# Mutating a minibinder against a bacterial FHA domain-containing protein

The target was a bacterial FHA domain-containing protein.

Target sequence: MVKLVLSFQGVLVREYALDRPVLTIGRHQENDIVIDHMGVSGTHARVAVDGQSVILTDLRSTNGTYVNGHRVTEAELRPNDWISIGKHILTFKAGAR

Starting binder sequence: QSKPFSEMSGDELAYYFLKRLGLTIDDITQEQFVEMMMALQELAKENDGEKMLNKVREILKAN

In silico complex, binder last:
């Protein structure tokens, strides 16, 4: 089971199972992963699950999307990669718990 | 702290050391935040809090 673990200031906020082919991330409530903070674009990024691959795409966000400290337009996620969106962190977890 | 630095996430580390300096994540830029997380996660392998604090100071001064 693959999931994204949302944290803020070192505190777990929520876990999101990647149980659909595409999940959107952003400040607006219609996103699958909602991060309601001023540093996050309304529709900021998306995650696509394609077989064994999980692809993160920045959707022309204002502040950018960072994976392991590097700004990306698109990245294939690997277990334990951390994603910075604003000052929130999403950590990619894969495999059994 | 309640666990070794090597067991803390990058945002935990950033928050911990910023707090030691009387700062919050709102006091730094996105670029400083990301740089801090990268540096602290690497230095956490050595479990040397003083070295990590000095690195945070260095990042804050470099802007």
């Amino acid at each position: 089971m693959v999931k994204l673990v949302l944290s803020f200031q070192g505190v777990l906020v929520r876990e999101y199972a990647l149980d659909r082919p595409v999940l959107t991330i952003g400040r607006h409530q219609e996103n699958d992963i909602v991060i309601d903070h001023m540093g996050v674009s309304g529709t900021h990024a998306r995650v696509a699950v394609d077989g064994q691959s999980v692809i993160l795409t920045d959707l022309r966000s204002t502040n950018g999307t960072y994976v392991n400290g590097h700004r990306v337009t698109e990245a294939e996620l690997r277990p334990n990669d951390w994603i910075s969106i604003g000052k929130h962190i999403l950590t990619f977890k894969a495999g059994a718990r | 702290q309640s666990k070794p630095f090597s067991e803390m996430s990058g945002d935990e580390l950033a928050y911990y050391f910023l707090k030691r300096l009387g700062l919050t994540i709102d006091d730094i830029t996105q670029e400083q935040f990301v740089e801090m997380m990268m540096a602290l996660q690497e230095l956490a392998k050595e479990n040397d809090g003083e070295k990590m604090l000095n690195k945070v100071r260095e990042i804050l001064k470099a802007n």

All structures and changes in binding described here were computed, not measured.

## Trial 1: D to E at position 11, Q to L at position 30

This pair was predicted to bind less tightly than the starting design, the first reference. In helix 1, binder D11 had hydrogen-bonded to target S7 and the G10 backbone. In helix 2, Q30 had bonded to target S84 and the G86 backbone. The variant could not be placed reliably, but leucine's side chain cannot form such bonds, a plausible cost.

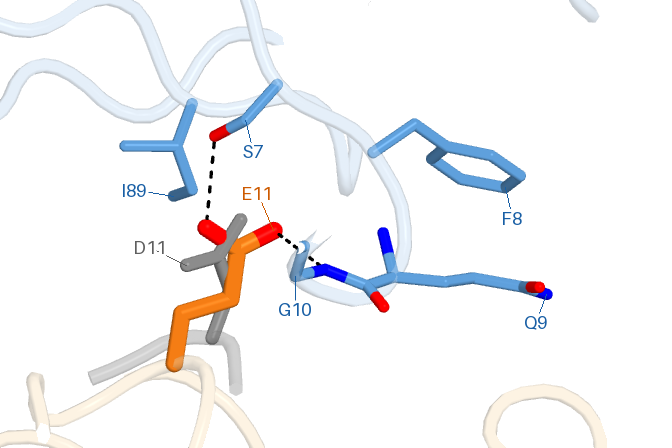
D to E at position 11 near target S7, G10 and I89, with the old side chain gray, the new one orange and target residues blue. The close-ups each come from a single predicted structure, whose polar contacts are dashed; the text goes by what most predictions agree on, which may be fewer bonds.

## Trial 2: I to D at position 28, V to T at position 34

These substitutions sharply reduced predicted affinity and left the binding geometry uncertain. Binder I28, in the loop, had bonded to target K87 through its backbone, while V34 in helix 2 rested against target Y66 and G69. Either polar replacement may have disturbed hydrophobic packing.

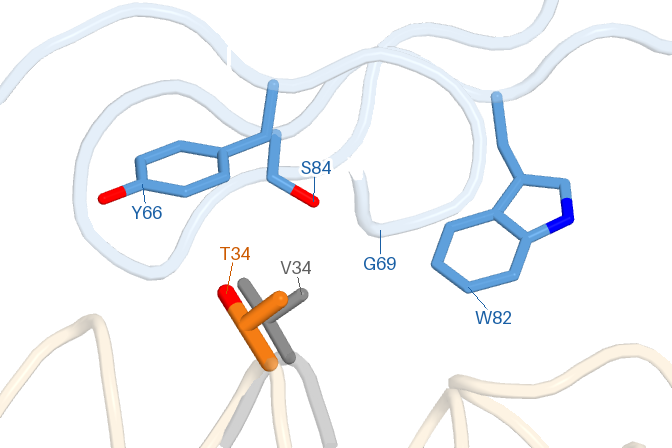
V to T at position 34, with target Y66, G69 and W82.

## Trial 3: I to V at position 25

With this mutation, the complex was expected to be more stable, and the variant became the reference. The binder's loop valine kept isoleucine's packing against target F8 and K87 and its backbone bond to K87, but no longer touched Q9. A smaller branched side chain perhaps fitted more comfortably, though no new contact explained the gain.

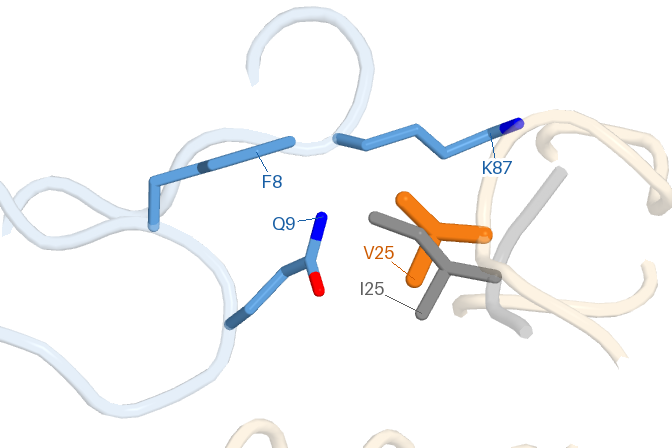
I to V at position 25, with target F8, Q9 and K87.

## Trial 4: Q to L at position 30, Q to R at position 41

Modelled with the target, this variant seemed a much weaker binder. L30 touched only target N63, giving up glutamine's bonds to S84 and G86 and its packing on Y66. Binder F33 also left target I89. In helix 2, Q41 had only grazed target W82 in the reference and R41 found no lasting partner, making position 30 the likelier cause.

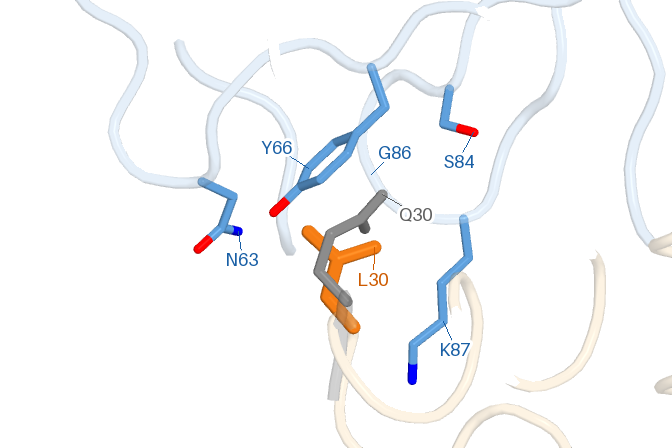
Q to L at position 30, with target N63, Y66, S84 and G86.

## Trial 5: D to M at position 11, V to L at position 25

Predicted binding was far looser than the reference's. M11 lay against target S7 through G10 and I89 but lacked aspartate's hydrogen bonds. L25 kept valine's contacts and added target Q9, while binder E12 and F33 lost packing. Extra contact apparently could not replace polar bonds, although leucine may share the blame.

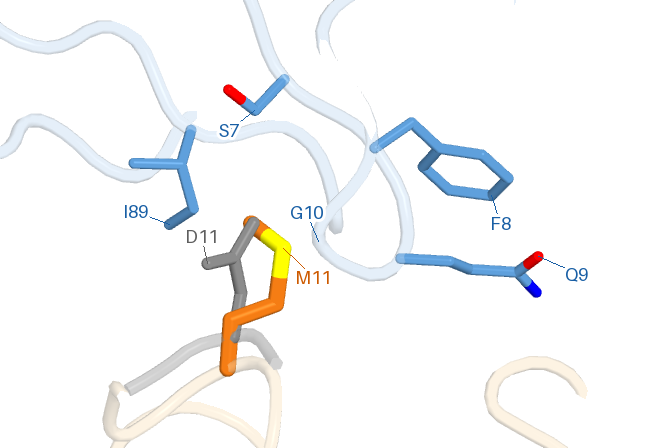
D to M at position 11, with target S7 through G10 and I89.

## Trial 6: D to M at position 11, F to K at position 33

These substitutions greatly lowered computed affinity, and no dependable arrangement emerged. Methionine again removed the bonding carboxylate. Binder F33, in helix 2, had packed against target K87 and I89, so lysine there could have placed like charges together.

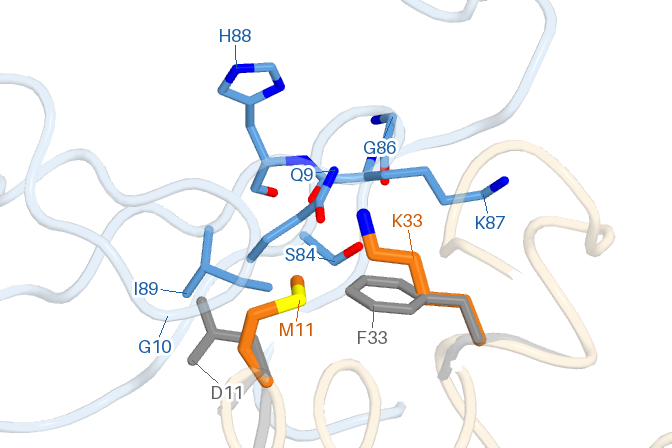
D to M at position 11 and F to K at position 33, laid onto the earlier design's pose near target G10, K87 and I89.

## Trial 7: M to Q at position 37

The complex was expected to be less stable with this mutation. Binder M37, in helix 2, had touched target W82 and I89. Glutamine kept only W82, and binder D11 lost its bond to target S7. With the side chains similar in length, the result suggested that this nonpolar patch disfavored an amide.

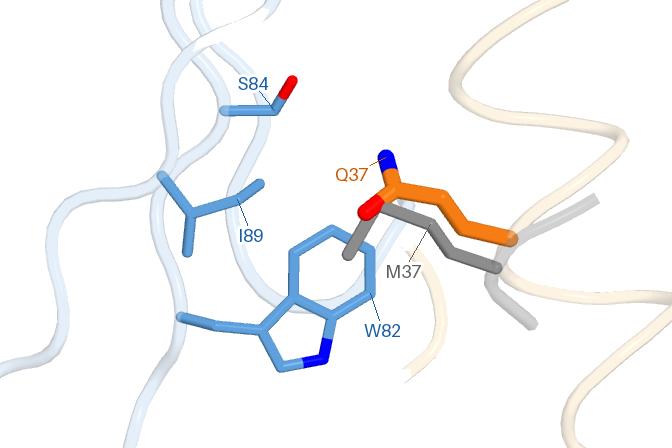
M to Q at position 37, with target W82 and I89.

## Trial 8: Y to S at position 15, Q to R at position 41

In the model, this variant appeared to bind more strongly, and it became the reference. Binder Y15, in helix 1, had simply packed on target Q9; the small serine kept contact and added a hydrogen bond. R41 again held no steady contact. The new bond was a plausible explanation, but neither mutation was tested alone.

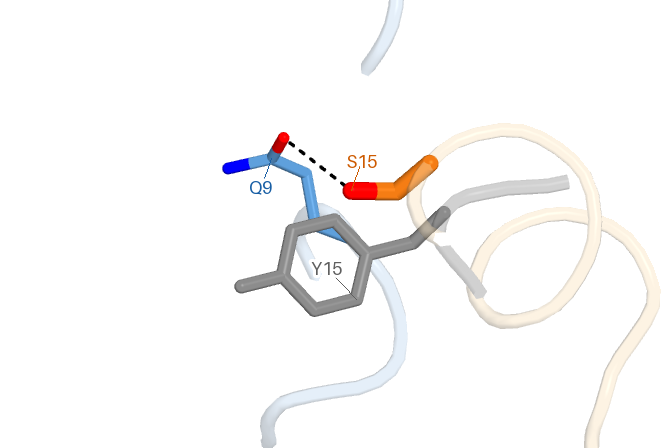
Y to S at position 15, with target Q9.

## Trial 9: D to E at position 11, F to M at position 33

This pair was predicted to bind more tightly and was carried forward as the reference. D11 had by then retained only its bond to the target G10 backbone. The longer E11 bonded to S7 and the backbones of F8, Q9 and G10. M33 kept target K87 but lost I89.

Binder S15 shifted its bond to the Q9 backbone, V25 gained a backbone bond to Q9, and Q30 added one to the S84 backbone. Glutamate's reach probably helped, suggesting that L30 had been the liability in trial 1, although M33 may also have contributed.

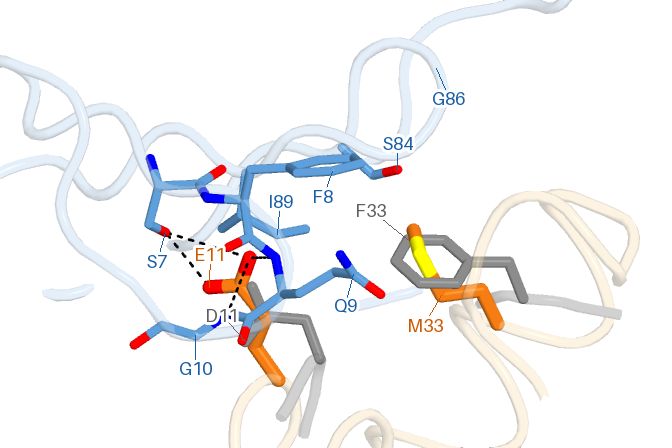
D to E at position 11 and F to M at position 33, with target S7 through G10 and I89.

## Trial 10: Q to K at position 30, M to R at position 37

These substitutions cut predicted affinity steeply and yielded no trustworthy placement. Lysine can donate hydrogen bonds but cannot accept them, so it may have failed to copy Q30's bonding to target S84 and G86. Arginine brought charge to the nonpolar patch at target W82 and I89.

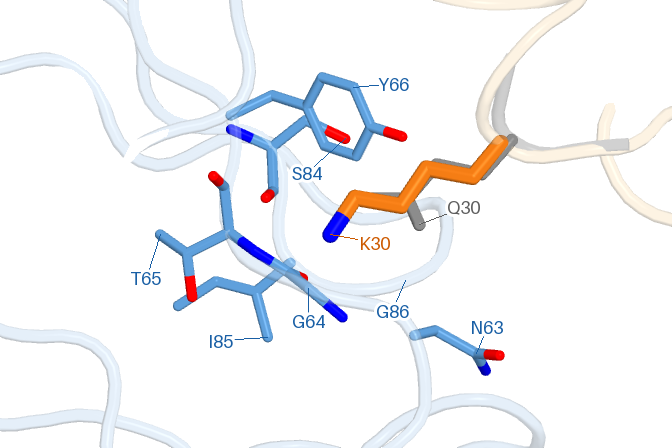
Q to K at position 30, laid onto the earlier design's pose near target Y66, S84 and G86.

## Trial 11: E to L at position 11, D to E at position 26

With both mutations, the complex was expected to be far less stable. L11 packed along target S7 through G10 without glutamate's hydrogen bonds. In the loop, E26 preserved aspartate's bond to target H37 and added contacts with F8 and K87. Binder V25 and Q30 lost their recently gained bonds. As in trial 5, a nonpolar residue at position 11 seemed the likelier problem.

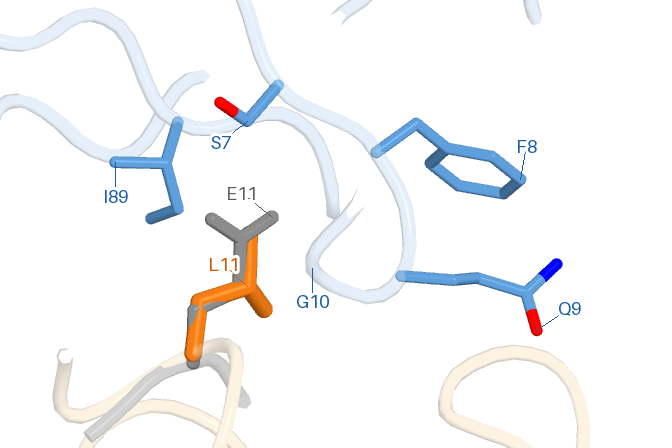
E to L at position 11, with target S7 through G10 and I89.

## Trial 12: M to W at position 37, M to D at position 38

Modelling suggested a much weaker binder, with no well-defined position on the target. The binder's methionines in helix 2 had covered target W82, with M37 also touching I89 and M38 touching G69. Rigid tryptophan may have crowded this surface, and aspartate may have buried a charge.

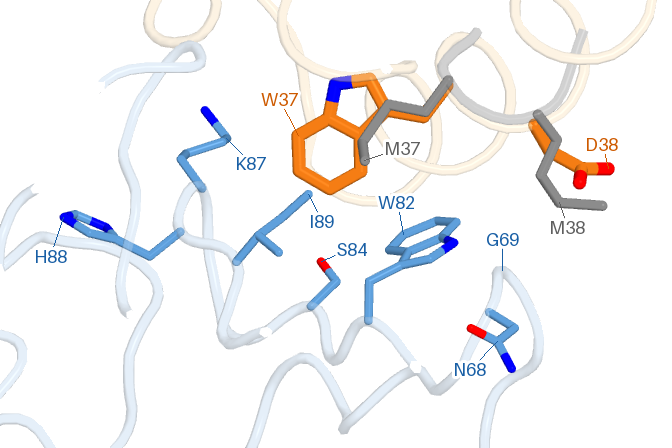
M to W at position 37 and M to D at position 38, with target G69, W82 and I89.

## Trial 13: I to R at position 28, M to I at position 37

Predicted binding was far looser, and the geometry was unresolved. I28's bond to target K87 used its backbone, but arginine might have unsettled the loop or repelled that lysine. Isoleucine kept position 37 nonpolar, though its branched shape may have reached target W82 and I89 less well.

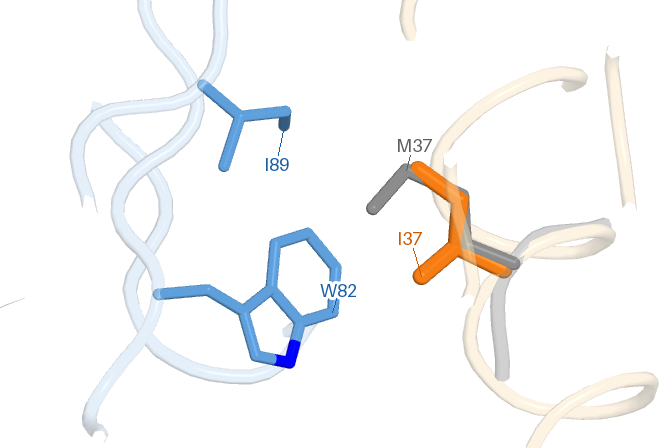
M to I at position 37, with target W82 and I89.

## Trial 14: Q to R at position 30

This substitution alone greatly reduced computed affinity, leaving no credible binding arrangement. Binder Q30 had fitted against target Y66 while bonding to S84 and G86. Longer, charged arginine presumably could not reproduce that fit.

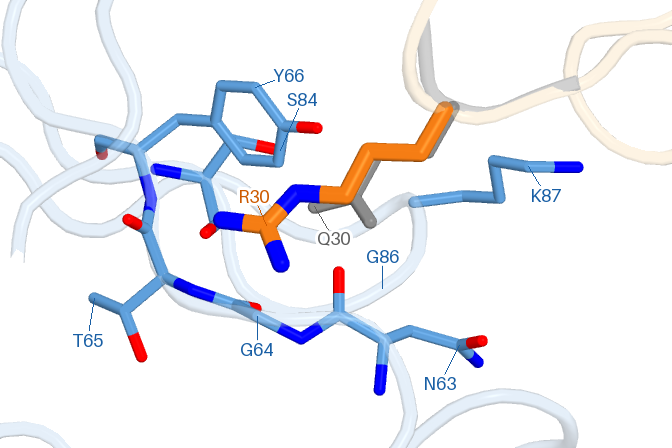
Q to R at position 30, laid onto the earlier design's pose near target Y66, S84 and G86.

## Trial 15: T to N at position 24

With this mutation, the complex was expected to be about as stable as before, and the reference was kept. Both residues at this binder loop position only brushed target Q9, so exchanging small polar side chains probably mattered little.

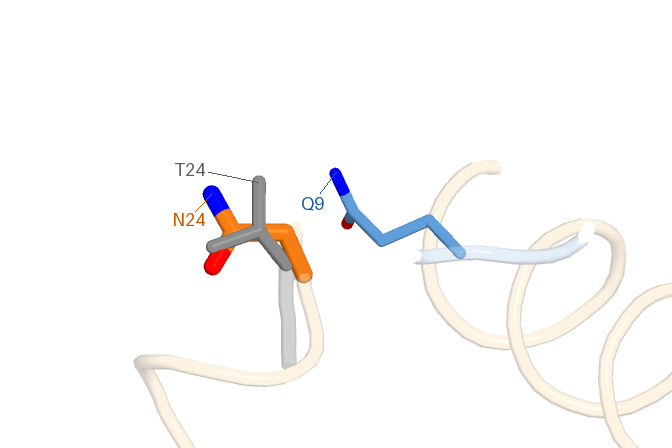
T to N at position 24, with target Q9.

## Trial 16: D to S at position 26, V to D at position 34

The modelled variant seemed a far weaker binder and could not be positioned with confidence. Serine may have been too short to keep D26's bond to target H37. Aspartate put charge where V34 had met the rings of target Y66 and W82, echoing the polar replacement in trial 2.

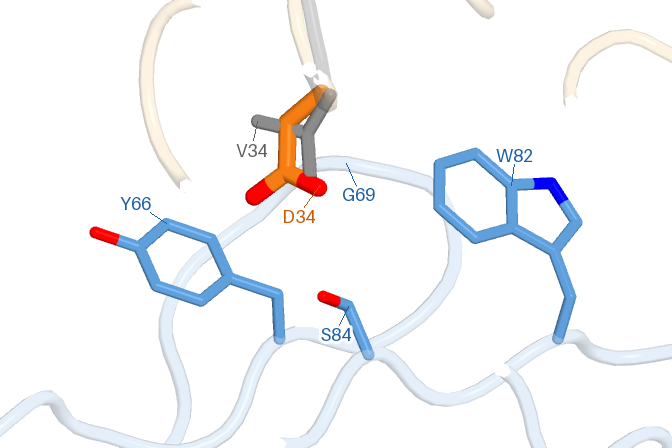
V to D at position 34, laid onto the earlier design's pose near target Y66 and W82.

## Trial 17: S to H at position 15, I to E at position 28

This pair was predicted to bind much more loosely, with an uncertain structure. Histidine may have disrupted S15's bond to the target Q9 backbone. Position 28 had now fared badly with either charge, hinting that isoleucine supported the loop, though it was never changed alone.

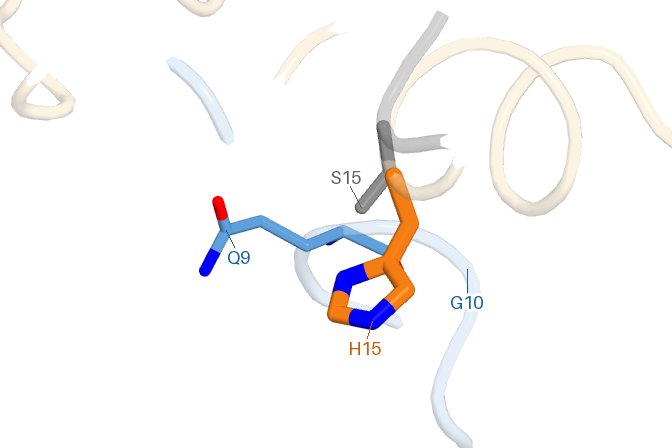
S to H at position 15, laid onto the earlier design's pose near target Q9 and G10.

## Trial 18: Q to E at position 30, M to N at position 33

These substitutions sharply lowered predicted affinity. E30 bonded to target N63 instead of S84 and G86, perhaps because a carboxylate lacks glutamine's donor group. N33 still touched target K87. Binder S15 and V25 lost backbone bonds with target Q9, and binder E31 lost its bond to Y66, suggesting a wider shift.

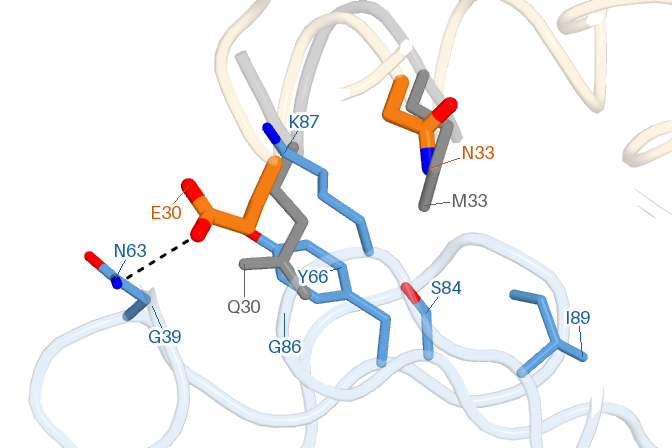
Q to E at position 30 and M to N at position 33, with target N63, S84, G86 and K87.

## The final design

The best design came from trial 9 and carried the mutations to E11, S15, V25, M33 and R41. It was predicted to bind far better than the start, with a confidently modelled interface.

Final binder sequence: QSKPFSEMSGEELASYFLKRLGLTVDDITQEQMVEMMMALRELAKENDGEKMLNKVREILKAN

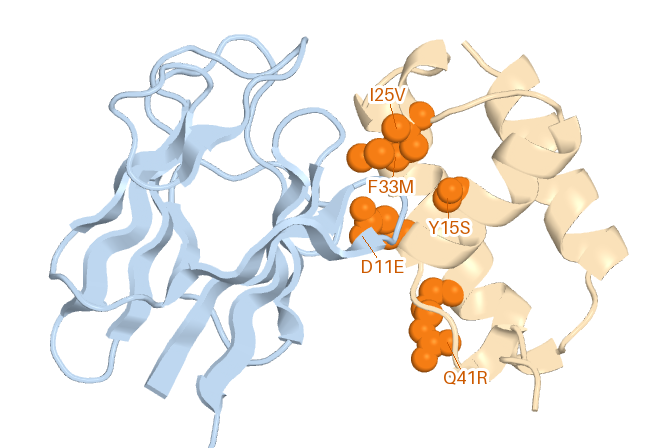
The final complex, with the target pale blue, the binder pale orange and side chains that differ from the start as orange spheres.

## What this target wants from a binder

The predictions favored polar anchors at binder positions 11 and 30: glutamate bonding to target S7 through G10, and glutamine bonding to S84 and G86. Serine at position 15 suited target Q9. In the loop, they favored valine at 25 against target F8 and K87, with an acid at 26 for H37 and isoleucine at 28 retained.

Across target Y66, W82 and I89, they favored nonpolar packing from V34, M37 and M38, with M33 against K87. Positions 24 and 41 appeared peripheral.

They disfavored replacing Q30, nonpolar residues at 11, charge at 28, and polar or charged residues at 34, 37 and 38. Of these warnings, only arginine at 30 and glutamine at 37 were tested alone; the rest were inferred from pairs.